# Reshaping a minibinder against a Paraclostridium transposase

The target is a transposase IS200-like domain-containing protein from Paraclostridium.

Target sequence: MREKYRIDKKRISYLKYNYIFCPRYRRKIFENDEVKKRFYDVIKSEAELLNIKILSIYCGDDYCKLQVNALSDISPHDIIVKFKISSSKVLRSEFDHLNHLESLWTRASFVTTEDEIYDDVLNEYLELQKKRG

Starting binder sequence: GKKKRKRALNLVLEVSSSNPEIEKFIDKFMDKAKKSVDKFFDKVDKKEDGNFTDDDLKELKDDLQSDVDEFFEDLKKNGFSKKEIDKIKLKVQ

Computed backbone of the complex, before any changes:
């Protein structure tokens, strides 16, 4: 089954965005399976509110890879900001070991319109994030 | 992973008008544009690697341009002024 482009009365769009984003200081928040499960639920819920289809999501211990199929009415930047805000709010409020953090995610994110994020690109970005951390 | 890399594709087509008399012409244009896009994706789906070529992309661009040209020609033939036509917001990327 293949992805379908999106269509309404005035628009046809096929917009895939791939993101990498990290907890501040490369905190290994996703080693905790309950945090990871809750994070997936939050992202799924936010995507429904934004009318965004999640094509894939994967969390390593200290990063998230996210691929979406979006509409043209929200910018790729605004999408990741909304995901960061909602997930930071929920995770910091619900987990005692996270509740003292002022913010969960680094300010920057990686975004590309390439078909996917390949391992070489991921590893290069993650290496750069060690300096921020 | 030794996955073959797929070509990136991003497509946006948008059309709008503040003139409700143009809406039927937008509907016809959108129907034609949908068929053009369906033709492209059907060809890509039949390819073993799922990749489109430069020729496939050129065909899509040419088909969409033909759909756009037909849309504006229909408006001119039906008496819409250049000023009315110029107010139409059309985006194809």
């Amino acid at each position: 089954m293949r992805e379908k482009y999106r269509i309404d009365k005035k628009r046809i769009s096929y917009l895939k965005y791939n993101y990498i984003f990290c907890p501040r200081y490369r905190r290994k928040i996703f080693e905790n399976d309950e945090v990871k499960k809750r994070f997936y639920d939050v992202i799924k819920s936010e995507a429904e509110l934004l009318n965004i289809k999640i094509l894939s999501i994967y969390c390593g211990d200290d990063y998230c890879k996210l691929q979406v199929n979006a509409l043209s009415d929200i910018s790729p930047h605004d999408i990741i900001v909304k995901f960061k805000i909602s997930s930071s709010k929920v995770l910091r409020s619900e987990f005692d070991h996270l509740n003292h953090l002022e913010s969960l995610w680094t300010r920057a994110s990686f975004v590309t319109t390439e078909d996917e994020i390949y391992d070489d690109v991921l590893n290069e970005y993650l290496e750069l994030q060690k300096k921020r951390g | 992973g030794k996955k073959k890399r797929k070509r990136a594709l991003n497509l946006v087509l948008e059309v709008s008008s503040s003139n409700p008399e143009i809406e039927k012409f937008i509907d016809k244009f959108m129907d034609k544009a949908k068929k053009s896009v369906d033709k492209f994706f059907d060809k890509v789906d039949k390819k073993e690697d799922g990749n489109f070529t430069d020729d496939d992309l050129k065909e899509l661009k040419d088909d969409l341009q033909s759909d756009v040209d037909e849309f504006f020609e229909d408006l001119k033939k039906n008496g819409f002024s250049k000023k009315e036509i110029d107010k139409i917001k059309l985006k194809v990327q």

Every structure and every binding outcome here is a computed prediction, not a measurement.

## Val37 to Thr and Phe41 to Pro

With binder Val37 changed to Thr and Phe41 to Pro, predicted binding is greatly weakened relative to the starting design. Both positions lie in the first helix, where Val37 rests on target Tyr5 and Ile12, and Phe41 on target Tyr5 and Tyr14. The variant has no reliable bound structure. Threonine adds polarity to a greasy patch, while proline removes a ring and tends to break helices, so either could be responsible.

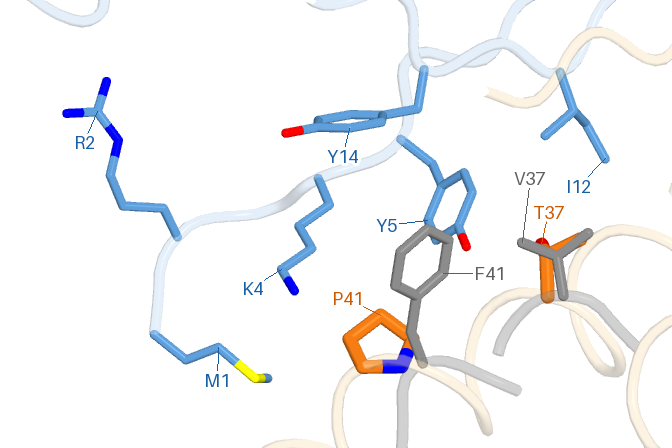
Val37 to Thr and Phe41 to Pro near target Tyr5, Ile12 and Tyr14, with old side chains gray, new ones orange and target residues blue. Each close-up shows one of several predicted models, with close polar atoms joined by dashes; the description keeps to bonds found in a majority of the models.

## Met30 to Tyr

Changing binder Met30 to Tyr decreases predicted affinity. From the first helix, methionine lies along target Lys9, Lys10, Arg11 and Ile12. Tyrosine hydrogen bonds to the backbone of Lys10 and Arg11 but gives up Lys9, and binder Val15 loses its backbone hydrogen bond to target Lys10. The rigid ring may gain its own bonds at the expense of the neighboring strand pairing.

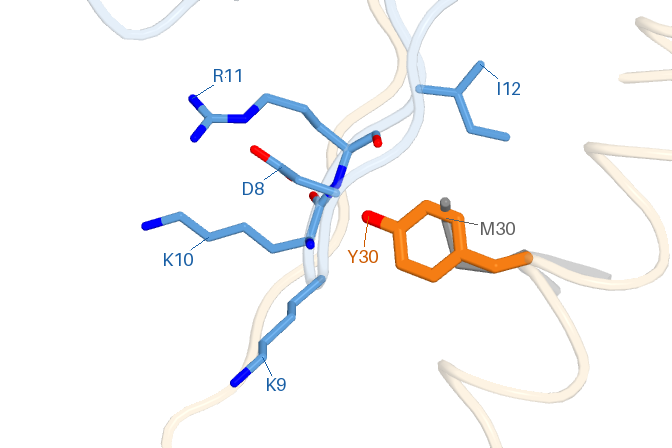
Met30 to Tyr beside target Lys9, Lys10, Arg11 and Ile12.

## Leu9 to Val and Val37 to Phe

Binder Leu9 to Val with Val37 to Phe leaves the modelled grip on the target about the same. The smaller loop residue at position 9 still meets target Tyr14, and the larger helix residue at 37 still meets target Tyr5 and Ile12. Both positions seem to allow some change in size while they stay hydrophobic. Neither replacement is kept.

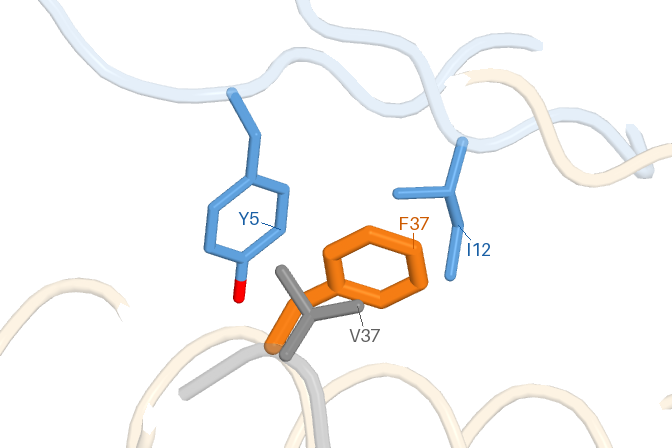
Val37 to Phe with target Tyr5 and Ile12.

## Glu73 to Lys

Against the best design so far, still the starting sequence, binder Glu73 to Lys roughly ties on predicted binding. This position in the second helix makes no lasting target contact with either charge, which probably explains why the reversal matters so little. Glu73 stays.

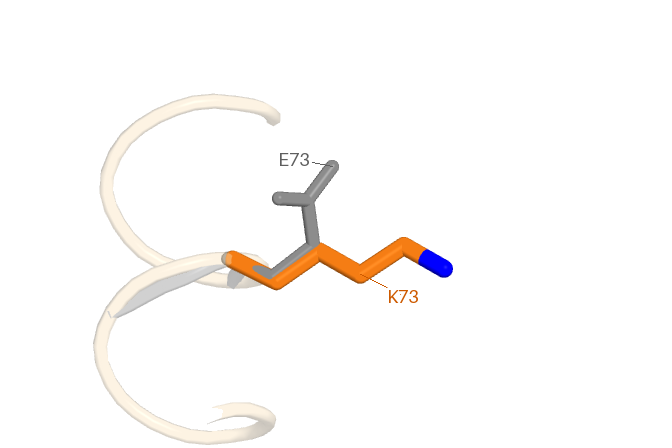
Glu73 to Lys, with the old binder overlaid on the new pose and no target residue near enough to draw.

## Ala33 to Leu

Given binder Ala33 to Leu, binding is expected to be essentially unaltered. In the first helix, both side chains only graze target Ile12. That residue gains contact with binder Leu13 and loses it with Val37, so the extra bulk appears merely to shuffle the packing. Ala33 stays.

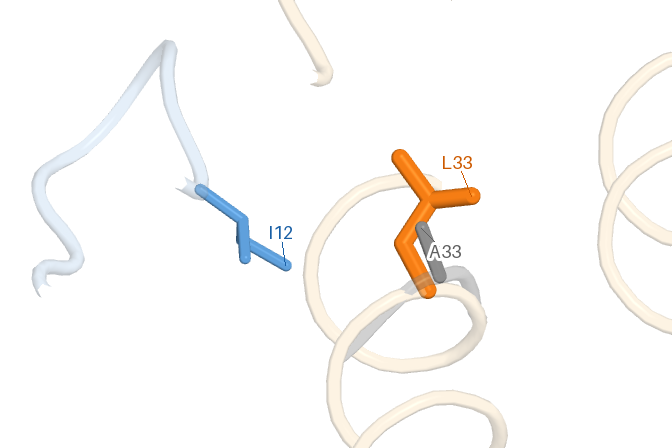
Ala33 to Leu next to target Ile12.

## Lys4 to Leu

The predicted effect of binder Lys4 to Leu is strongly detrimental. This loop lysine only brushes target Tyr118, yet the variant cannot be placed on the target with confidence. So faint a contact does not explain so large a loss.

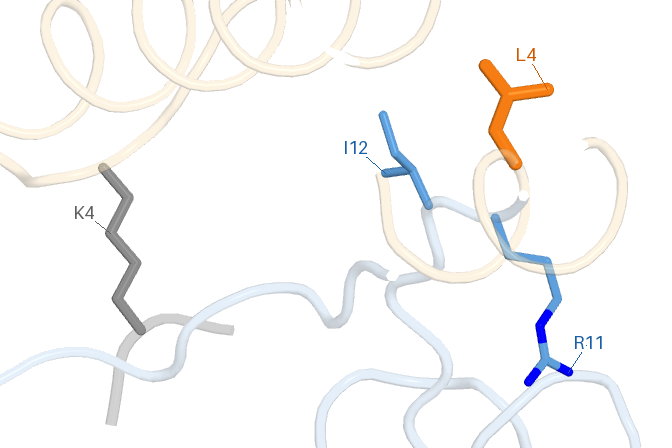
Lys4 to Leu, overlaid on the earlier design's pose, with target Arg11 and Ile12.

## Asn10 to Ser and Met30 to Phe

With binder Asn10 to Ser and Met30 to Phe, computed binding is much weaker, and no dependable pose emerges. Asn10, on the first strand, sits against target Leu15 and Thr113 and hydrogen bonds to the backbone of target Lys16. Serine may be too short for that job, and phenylalanine may be too stiff to follow target Lys9 through Ile12 as methionine does. This variant cannot separate the two effects.

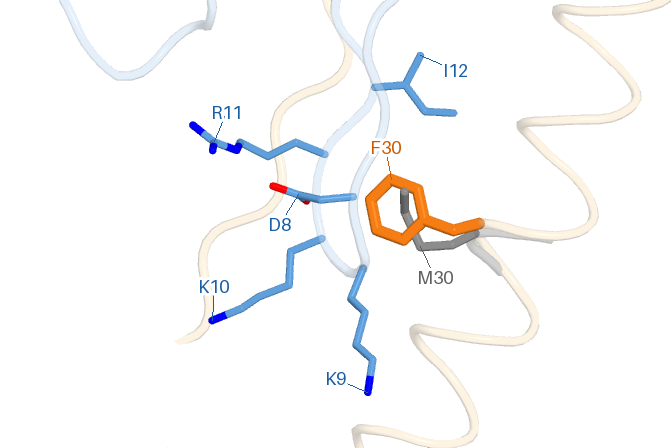
Met30 to Phe, overlaid on the earlier design's pose, beside target Asp8 through Ile12.

## Leu13 to Ala and Glu14 to Asp

Binder Leu13 to Ala with Glu14 to Asp sharply lowers predicted affinity and leaves the binding mode uncertain. In the first strand, Leu13 pairs backbone to backbone with target Ile12, while Glu14 lies against target Arg11 and hydrogen bonds to target Ser72. Alanine keeps the backbone atoms and aspartate keeps the charge, but both are shorter and less suited to strands, which may loosen the pairing.

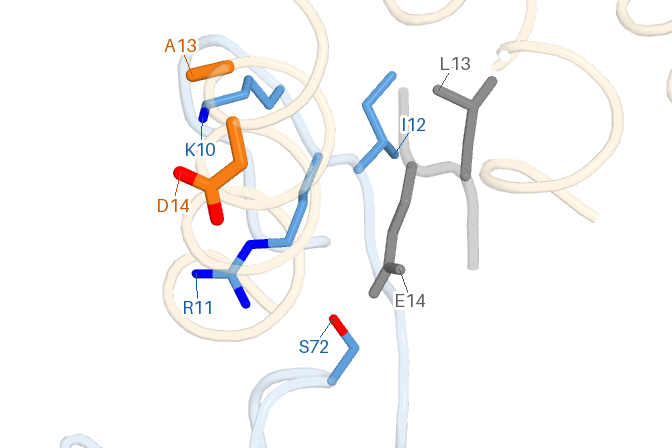
Leu13 to Ala and Glu14 to Asp, overlaid on the earlier design's pose, with target Lys10, Arg11, Ile12 and Ser72.

## Ala8 to Pro and Asn10 to Gln

Binder Ala8 to Pro with Asn10 to Gln makes the binder stickier toward the target in the prediction. Alanine only skims target Thr113 and Glu114, whereas proline settles against Glu114 and may stiffen the loop leading into the strand. Glutamine preserves the packing on target Leu15 and Thr113 and the hydrogen bond to the target Lys16 backbone. The credit belongs to the pair, and both are carried forward.

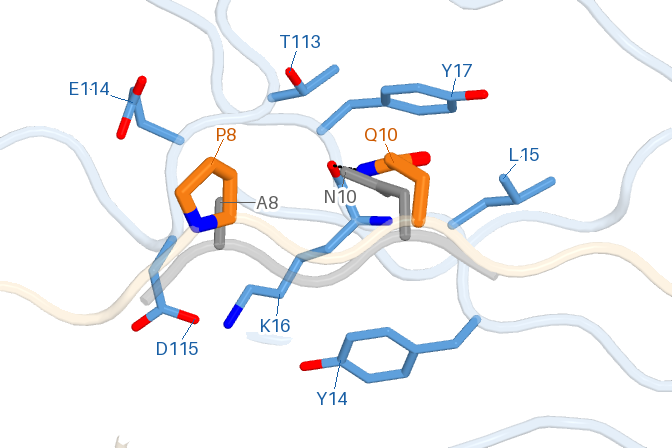
Ala8 to Pro and Asn10 to Gln near target Leu15, Lys16, Thr113 and Glu114.

## Pro8 to Lys and Met30 to Ile

Against the new best design, binder Pro8 to Lys with Met30 to Ile is predicted to lose on binding. Lysine reaches target Thr113 as well as Glu114, but lacks proline's rigidity. The shorter, branched isoleucine keeps only target Lys10, giving up Lys9, Arg11 and Ile12. That shrunken footprint is a plausible cause, though the loop replacement may contribute.

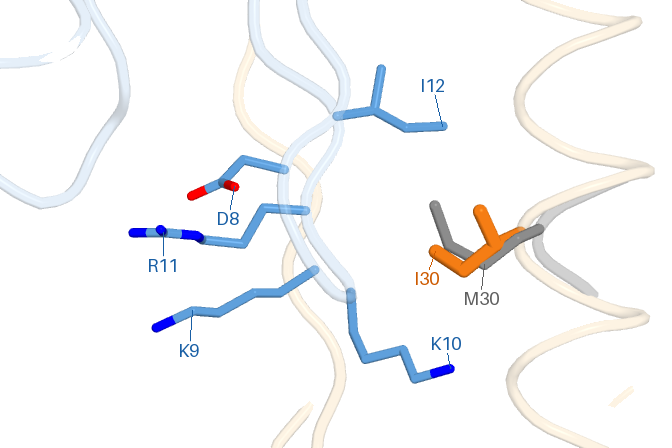
Met30 to Ile beside target Lys9, Lys10, Arg11 and Ile12.

## Lys6 to Glu and Gln10 to Ala

Given binder Lys6 to Glu and Gln10 to Ala, expected binding is greatly diminished. Glu6 forms a salt bridge with target Lys16, and the loop's backbone hydrogen bond moves from target Tyr118 to Asp115. Ala10 only grazes target Tyr14 and Leu15, without glutamine's hydrogen bond, and binder Pro8 leaves target Glu114. The new salt bridge apparently cannot make up for the lost anchoring.

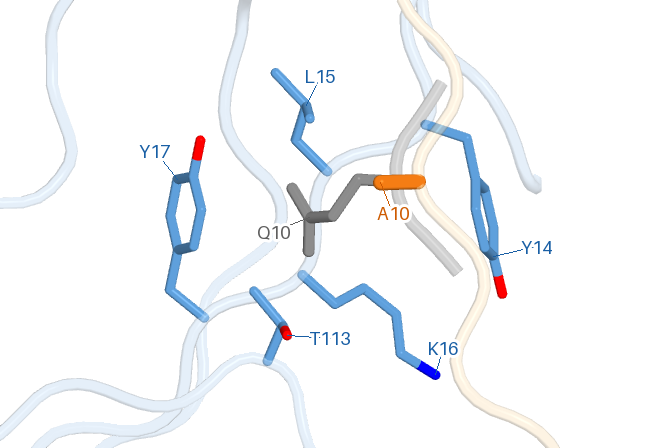
Gln10 to Ala near target Tyr14, Leu15, Lys16 and Thr113.

## Arg7 to His and Lys34 to Leu

The computed effect of binder Arg7 to His with Lys34 to Leu is unfavorable. The loop loses a light touch on target Asp115. In the first helix, Leu34 adds target Tyr5 and Ile12 to the Ile7 contact that lysine already makes. However, binder Val15, Met30 and Phe41 lose packing on target Lys10, Lys9 and Lys4, respectively, so a local hydrophobic gain may come at a cost elsewhere.

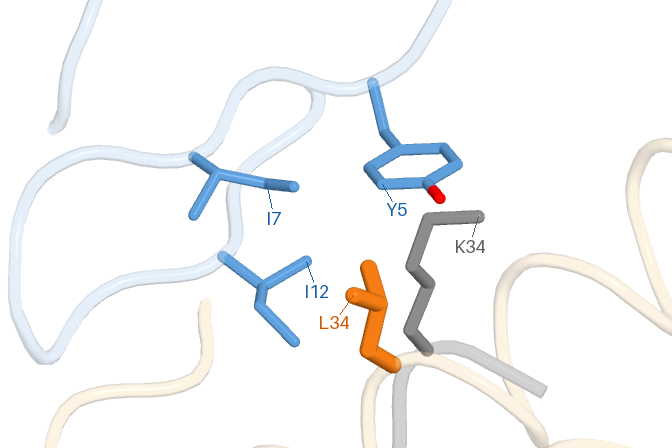
Lys34 to Leu with target Tyr5, Ile7 and Ile12.

## Ser16 to Met

Binder Ser16 to Met weakens predicted binding severely, leaving no trustworthy docked structure. Serine makes only marginal contact with target Lys10, but directly follows binder Val15, which pairs with that residue's backbone. A long hydrophobic side chain may crowd this end of the strand, although the contacts do not establish that.

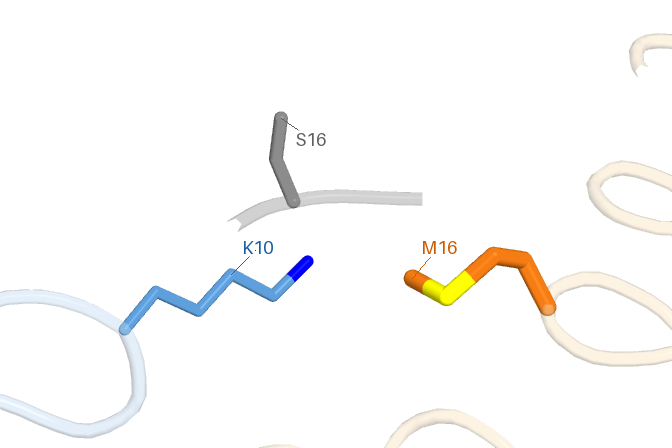
Ser16 to Met, overlaid on the earlier design's pose, near target Lys10.

## Leu57 to Lys

Binder Leu57 to Lys increases predicted affinity over the best design so far. Neither residue at this second-helix position holds a contact with the target, and elsewhere binder Val12 loses its packing on target Ser72. The contacts do not account for the gain. Lys57 is carried forward alongside Pro8 and Gln10.

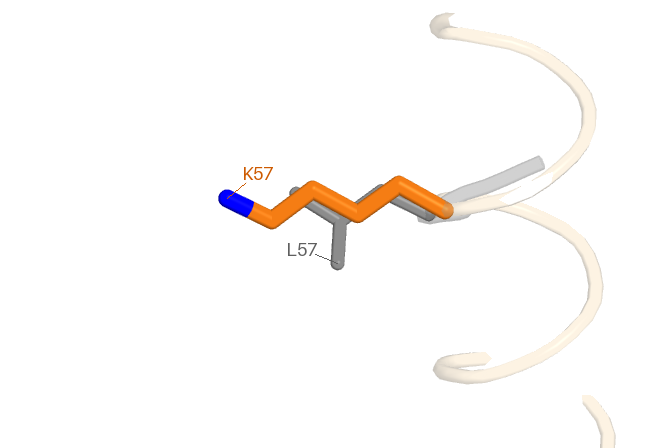
Leu57 to Lys, with no target residue close enough to draw.

## Pro8 to Ala and Asp45 to Glu

Binder Pro8 to Ala with Asp45 to Glu makes the modelled binder far less sticky, with no convincing placement on the target. Pro8 rests on target Glu114, and Asp45 in the first helix now forms a salt bridge with target Lys4, rather than with Arg2 as at the start. Because the starting design docks with Ala8, suspicion falls partly on the longer acid, but neither replacement is tested alone.

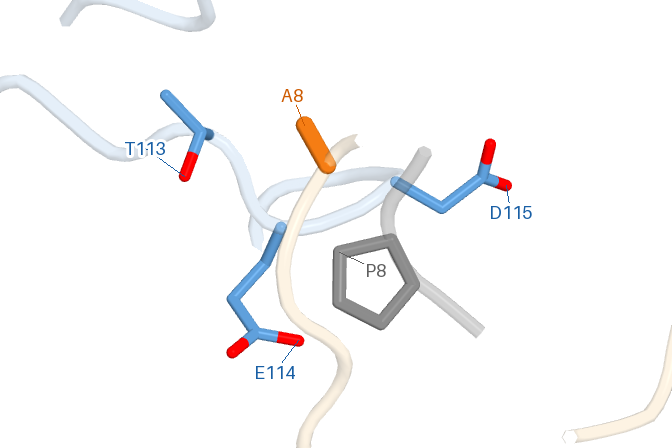
Pro8 to Ala, overlaid on the earlier design's pose, near target Thr113, Glu114 and Asp115.

## Met30 to Phe

Against the best design so far, binder Met30 to Phe on its own is predicted to lose on binding. The ring keeps target Lys10, Arg11 and Ile12 but, like tyrosine, misses Lys9. Binder Ile26 and Asp27 pick up contacts with target Lys10, while Val15 loses its packing there. Methionine's flexible chain seems to fit this stretch better than a ring.

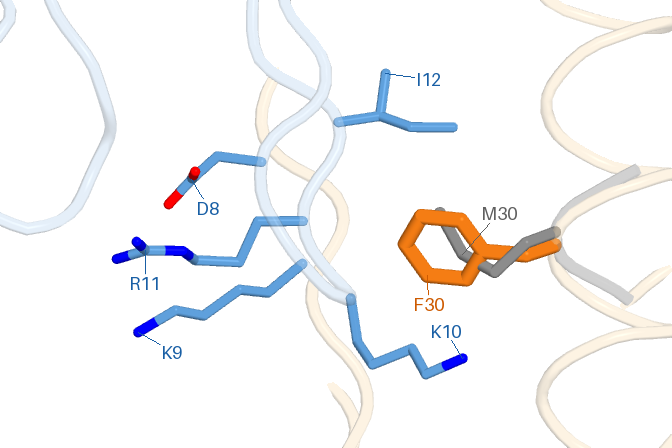
Met30 to Phe beside target Lys9, Lys10, Arg11 and Ile12.

## Met30 to Glu

Given binder Met30 to Glu, expected binding falls steeply, and no credible complex forms. An acid might seem suited to target Lys9, Lys10 and Arg11. Methionine, however, probably uses their hydrocarbon portions together with target Ile12, and burying a charge there would be costly.

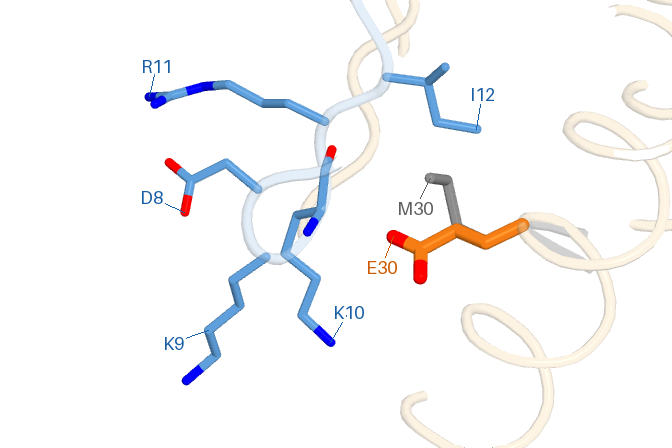
Met30 to Glu with target Asp8 through Ile12.

## Leu75 to Val and Ile88 to Lys

The predicted effect of binder Leu75 to Val with Ile88 to Lys is beneficial. These positions, in the second helix and second strand, make no persistent target contact before or after. Along the first strand, binder Leu11, Val12 and Leu13 gain packing on target Tyr14, Ser72 and Ile12, respectively. Binder Glu14 loses its hydrogen bond to target Ser72, and Val15 its packing on target Lys10. The pair may act indirectly by reseating that strand, and both replacements are kept.

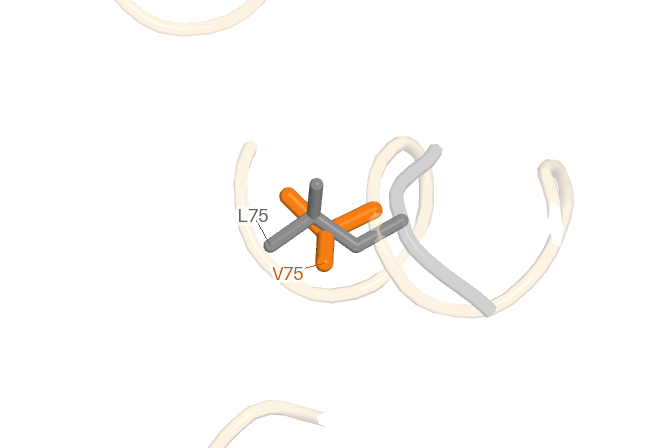
Leu75 to Val, with no target residue within drawing distance.

## Arg5 to Lys and Met30 to Phe

With binder Arg5 to Lys and Met30 to Phe, predicted binding is weakened relative to the best design so far. In the loop, Lys5 still lies on target Tyr118 but lacks arginine's salt bridge to target Asp120. Phe30 misses target Ile7 and Lys9, both of which methionine now reaches. Since Phe30 is unfavorable by itself in an earlier design, the cost of Lys5 remains uncertain.

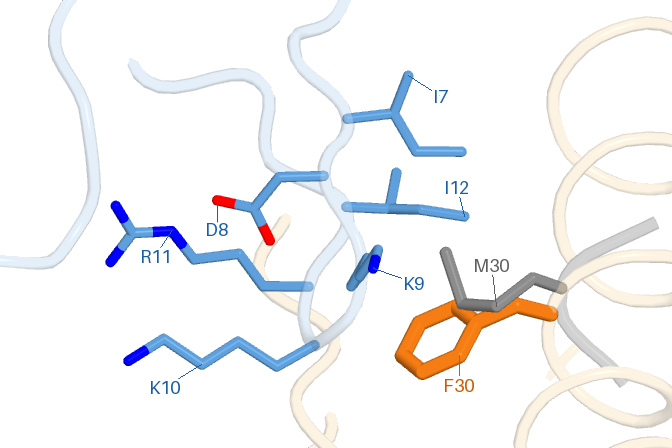
Met30 to Phe beside target Ile7 through Ile12.

## What this target wants from a binder

The best design overall carries Ala8 to Pro, Asn10 to Gln, Leu57 to Lys, Leu75 to Val and Ile88 to Lys. It is predicted to bind far better than the starting design, through a confidently modelled interface.

Final binder sequence: GKKKRKRPLQLVLEVSSSNPEIEKFIDKFMDKAKKSVDKFFDKVDKKEDGNFTDDDKKELKDDLQSDVDEFFEDVKKNGFSKKEIDKKKLKVQ

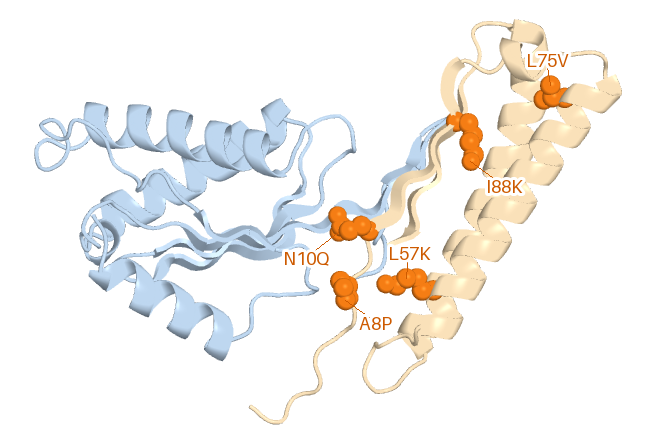
The final complex, with the target pale blue, the binder pale orange and side chains that differ from the start as orange spheres.

The predictions favor a paired strand, with binder Leu11, Leu13 and Val15 making backbone hydrogen bonds to target Tyr14, Ile12 and Lys10. At binder position 10 they favor an amide that reaches the target Lys16 backbone, with Gln10 and Pro8 the preferred combination. In the preceding loop, binder Arg5 and Lys6 hold the target's Asp115, Tyr118 and Asp120.

On the first helix, the predictions favor flexible, nonpolar Met30 over every alternative tried. They also favor hydrophobic residues at binder positions 37 and 41 against target Tyr5, Ile12 and Tyr14. Binder Asp38 hydrogen bonds to target Tyr5, and Asp45 pairs with target Lys4.

The predictions disfavor rings or an acid at binder position 30, and replacing binder Lys4 with Leu or Ser16 with Met. Variants that shorten side chains at 10, 13 and 14 or put proline at 41 also fare badly, though always with a second replacement present. Beyond the interface, the predictions favor binder Lys57 and the Val75 and Lys88 pair, although none of them contacts the target steadily.